User: A methionine sits one residue from the end of this target, a tetratricopeptide repeat-domain-containing protein from Pezizomycotina. How does this antibody Fv meet it and the surface nearby?

Target: MNRRALDGREKALGKDHPDTLTSVSNLAGVLRHQGKYEEAEAMHRWALDGREKALGKDHPHICTSICSLAYLCHKQNRLDETDKLYGNALNGFRKVLGPSHPTTLACEGHYASLSKEMAAMR

Starting design: VH: QVQLVQSGAEVKKPGASVKVSCKAFGYEGTYGMIHWVRQAPGQGLEWVGWISLYNGKTNYAQKFQGRVTMTRDTSISTAYMELSRLRSDDTAVYYCARLSFERKALDIWGQGTMVTVSS VL: DIQMTQSPSSVSASVGDRVTIACRASESISNYLNWYQQRPGKAPQLLIYAASNLQSGVPSRFSGSGSGTDFTLTINSLQPEDFATYYCQQFDAYPLTFGGGTKLEIK

Advisor: The structures and binding effects described here are computed predictions, not measurements. Numbering runs sequentially along each chain, and binder residues are marked VH or VL. That methionine, target M121, lies against VL F91 and Y94. CDR-H3 covers target R78 to D80, while CDR-H1 and CDR-H2 rest on the neighboring helices. Each round is compared with the baseline, the best design so far.

User: What happens with VH S100Y and VL Y94V?

Advisor: Predicted affinity falls, so neither is kept. In CDR-H3, VH S100 hydrogen-bonds to target D80, where tyrosine may be too bulky. In CDR-L3, valine offers target M121 less surface. The variant has no reliable pose, so both explanations are tentative.

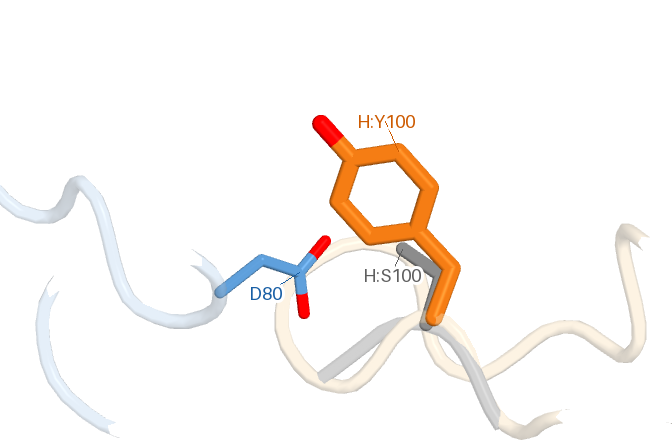
VH S100Y is overlaid on the earlier pose near target D80, with the old side chain gray, the new one orange and target residues blue. Each close-up shows one of several predicted models, with close polar atoms joined by dashes; only those that persist from model to model count as bonds in the text.

User: And VH Y31N and R103L with VL Y94K?

Advisor: The set is predicted to impair binding. It removes the rings that rest on target D83 and K84 (VH Y31) and M121 (VL Y94), while VH R103 has no consistent contact. Lost packing is plausible, but the new placement is uncertain.

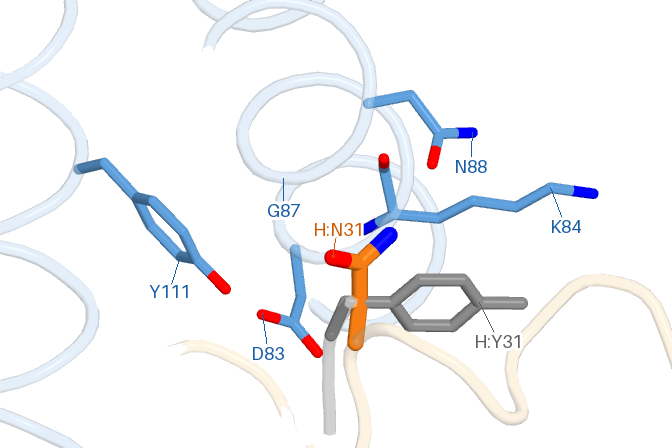
VH Y31N is overlaid on the earlier pose near target D83, K84 and N88.

User: What about VL D92E?

Advisor: The predicted effect is negative. This CDR-L3 aspartate only grazes target M121 and R122, and glutamate keeps its charge while adding a methylene. With no dependable pose, the contacts leave the loss unexplained.

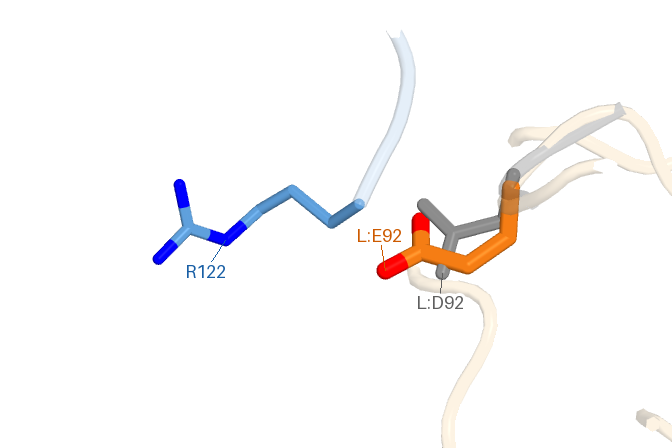
VL D92E is overlaid on the earlier pose beside target R122.

User: How do VH Y31H and VL F91I fare?

Advisor: Predicted affinity rises, and both enter the baseline. The CDR-H1 histidine still lies against target D83 and K84, and the CDR-L3 isoleucine against M121. VL Y94 gains a hydrogen bond to the target A119 backbone and VL L96 reaches M121, although VH G29 loses its backbone bond to target N88. Smaller side chains may allow closer seating, but neither edit can be credited alone.

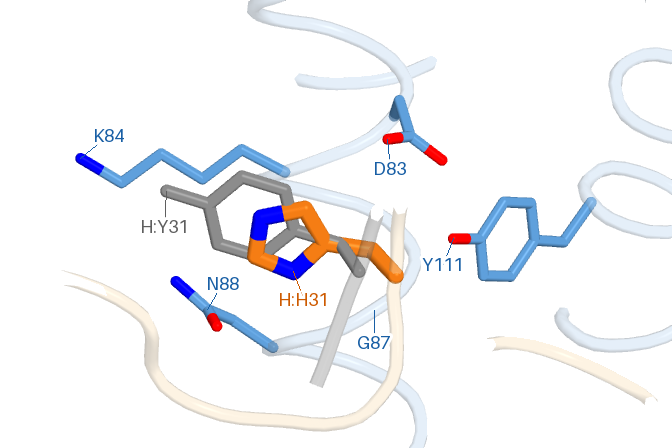
VH Y31H is shown with target D83, K84 and N88.

User: What follows from VH E28L, T30D and S100N?

Advisor: This variant is predicted to bind far more weakly. In CDR-H1, VH E28 skims target N88 and N91, and VH T30 skims G87, R94 and Y111. Disturbing the bond from VH S100 to target D80 may matter, as may moving a negative charge, but no trustworthy pose separates these possibilities.

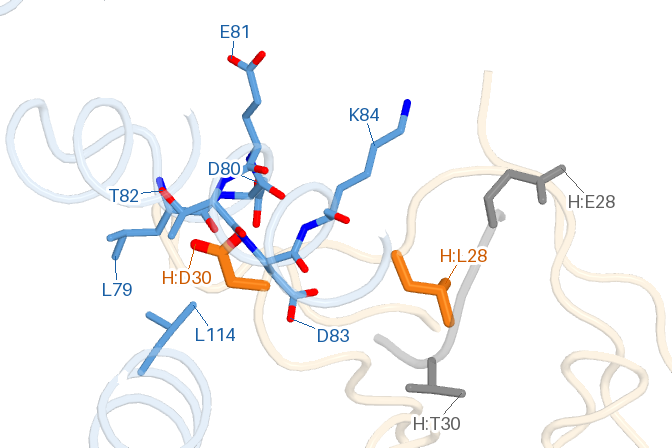
VH T30D and E28L are overlaid on the earlier pose, with target L79 through K84 and L114.

User: And VH S52Q?

Advisor: It is predicted to improve binding and is carried forward. Serine at this CDR-H2 position hardly reaches target S115, whereas glutamine packs against it, probably thanks to its length. VH Y54 also gains hydrogen bonds with target R94 and A112, and VL Y94 settles against target A119.

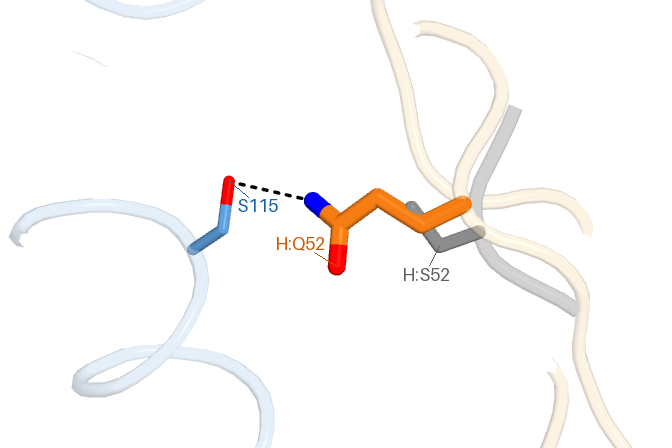
VH S52Q is shown beside target S115.

User: What does VH F101Y do?

Advisor: It is predicted to be neutral, so the baseline stands. Either CDR-H3 ring sits against target L79, D83, L114 and M118, with a backbone hydrogen bond to D80. The added hydroxyl finds no evident partner.

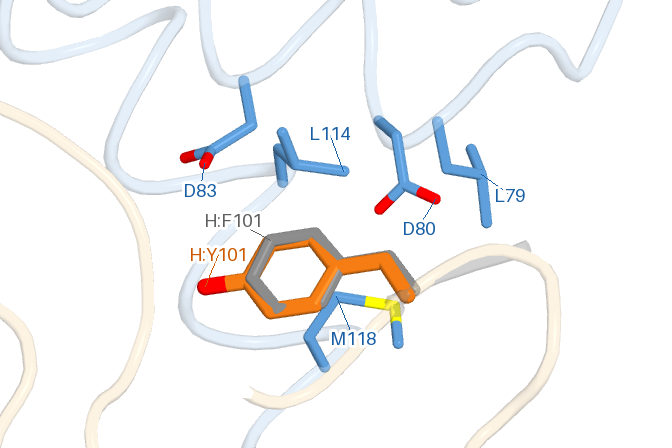
VH F101Y is shown among target L79, D80, D83, L114 and M118.

User: Suppose VH F101Y comes with VH T30N and Q52H?

Advisor: The predicted effect is positive, and all three join the baseline. VH H52 packs against target Y111 and hydrogen-bonds to S115, roles that suit a small polar ring. VH N30 remains peripheral, and VH Y101 keeps the same contacts. Elsewhere, VH H31 and G32 gain hydrogen bonds to target D83 and Y111 respectively. VH Y54 trades its two recent hydrogen bonds and its target S115 contact for packing against R94. The new histidine is a plausible contributor, though this round does not isolate it.

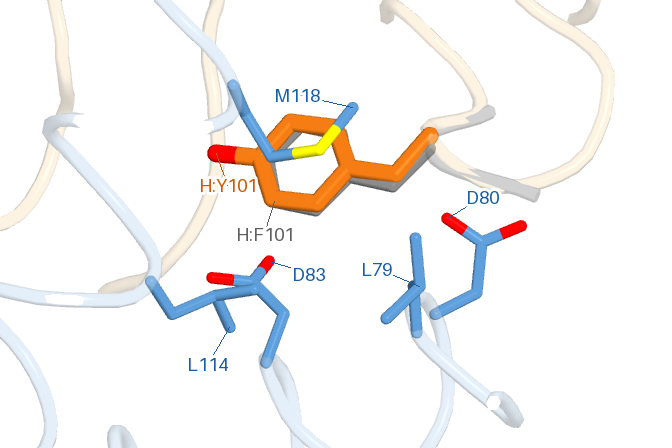
VH F101Y is shown with target L79, D80, D83, L114 and M118.

User: What about VH E28L with H31K?

Advisor: Predicted affinity falls sharply. In this baseline, VH E28 forms a salt bridge with target K57 and hydrogen-bonds to N88, while VH H31 bonds to D83 and lies against K84. Leucine cannot make those side-chain bonds, and lysine may be repelled by target K84, though the variant cannot be placed reliably.

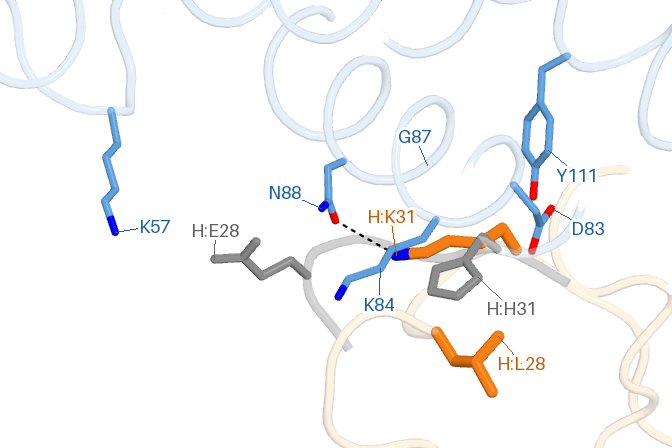
VH H31K and E28L are shown with target K57, D83, K84 and N88.

User: And VH W50M with E102Y?

Advisor: The pair is predicted to be strongly deleterious. VH W50 in CDR-H2 covers target A119, and VH E102 in CDR-H3 lies along R78 to D80, bonding to the L79 backbone. Losing the broad ring or the carboxylate could be responsible, but no convincing pose emerges.

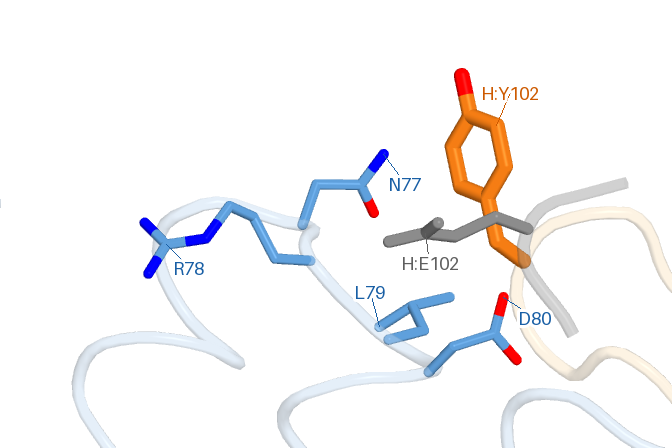
VH E102Y is shown with target N77, R78, L79 and D80.

User: What does VL Y94V do alone?

Advisor: It is predicted to impair binding. Valine still touches target M121 but loses the hydrogen bonds to the A119 and R122 backbones, and VH Y54 leaves target R94. Hydrophobic contact alone seems a poor substitute here.

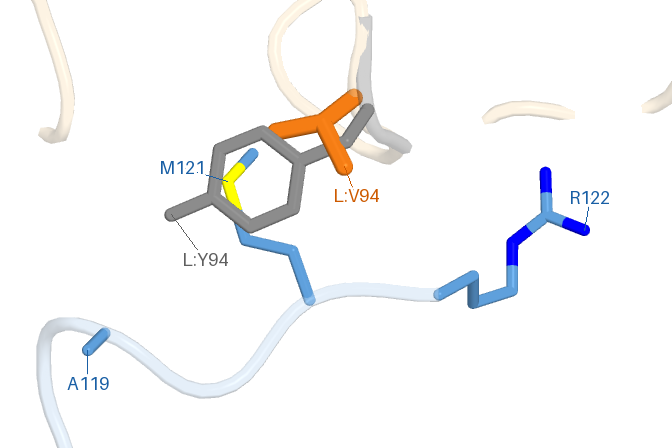
VL Y94V is shown with target A119, M121 and R122.

User: And VL Y94W?

Advisor: Predicted affinity is about unchanged, so tyrosine stays. Tryptophan keeps the target M121 packing and the A119 bond, although the R122 backbone bond and the VL L96 contact with M121 disappear. Compared with valine, this suggests that a ring able to donate a hydrogen bond is what matters.

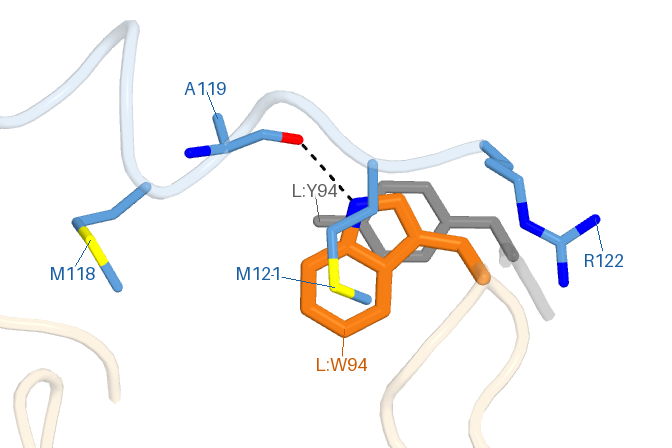
VL Y94W is shown with target M118, A119, M121 and R122.

User: How about VH H52Y with VL Y94M?

Advisor: The predicted effect is strongly negative. Tyrosine may crowd the space histidine occupies by target Y111 and S115, and methionine's side chain cannot donate a bond to A119. Without a credible pose, both remain inferences.

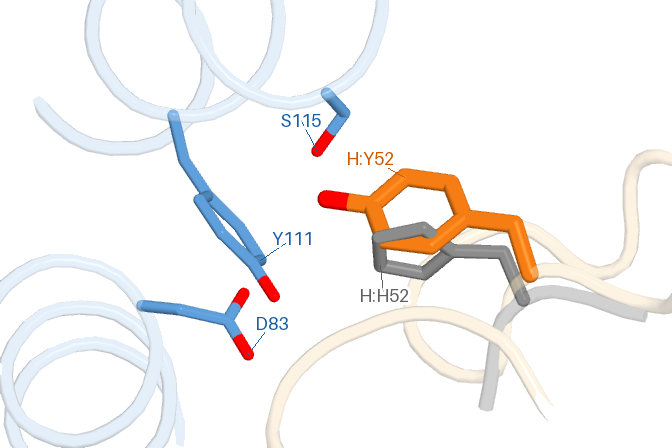
VH H52Y is overlaid on the earlier pose near target D83, Y111 and S115.

User: What happens with VH E102L?

Advisor: The variant is predicted to bind more weakly. Leucine removes a like charge near target D80 but gives up the L79 backbone bond, and its contacts shift to H74, L79, T82 and Y111. VH E28, G32 and Y54 each lose a contact too. Glutamate's anchoring apparently outweighs its repulsion.

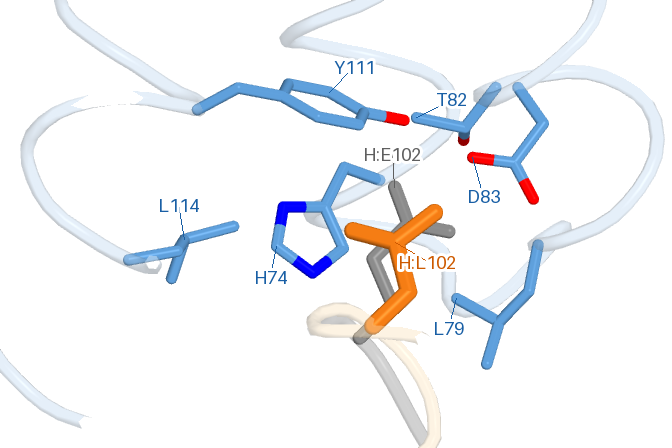
VH E102L is shown near target H74, L79, T82 and Y111, with the old binder overlaid on the new pose.

User: Which design is best overall, and what does this target want?

Advisor: The best carries VH T30N, Y31H, S52H and F101Y with VL F91I, and is predicted to bind far more tightly than the start.

Final design: VH: QVQLVQSGAEVKKPGASVKVSCKAFGYEGNHGMIHWVRQAPGQGLEWVGWIHLYNGKTNYAQKFQGRVTMTRDTSISTAYMELSRLRSDDTAVYYCARLSYERKALDIWGQGTMVTVSS VL: DIQMTQSPSSVSASVGDRVTIACRASESISNYLNWYQQRPGKAPQLLIYAASNLQSGVPSRFSGSGSGTDFTLTINSLQPEDFATYYCQQIDAYPLTFGGGTKLEIK

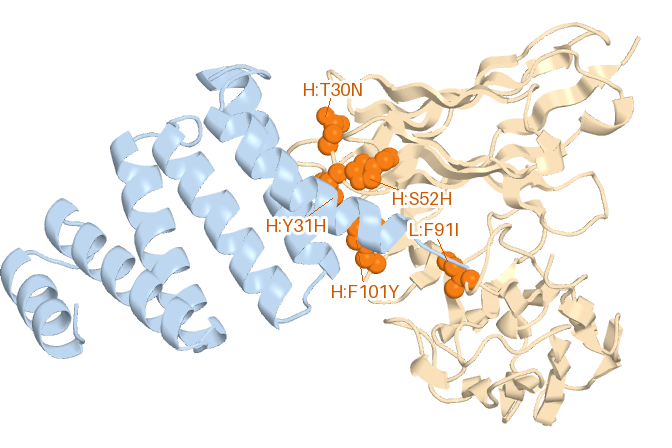
The whole final complex is shown with the target pale blue, the binder pale orange and side chains that differ from the start as orange spheres.

The predictions favor precise hydrogen bonds supported by ring packing. Around target L79, D80 and D83, that means serine at VH 100, phenylalanine or tyrosine at VH 101, glutamate at VH 102 and histidine at VH 31, with VH E28 reaching target K57. Along target Y111 to A119, they favor a medium-sized polar side chain at VH 52, flanked by VH W50 and Y54. At the target's tail, hydrophobic VL I91 and L96 meet M121, acidic VL E27 and D92 pair with R122, and VL 94 does best with an aromatic hydrogen-bond donor.

Single edits argue against valine at VL 94, leucine at VH 102 and glutamate at VL 92. The predictions also disfavor enlarging VH S100, replacing VH E28 or W50, and placing lysine at VH 31 or tyrosine at VH 52, though that evidence comes only from combined edits.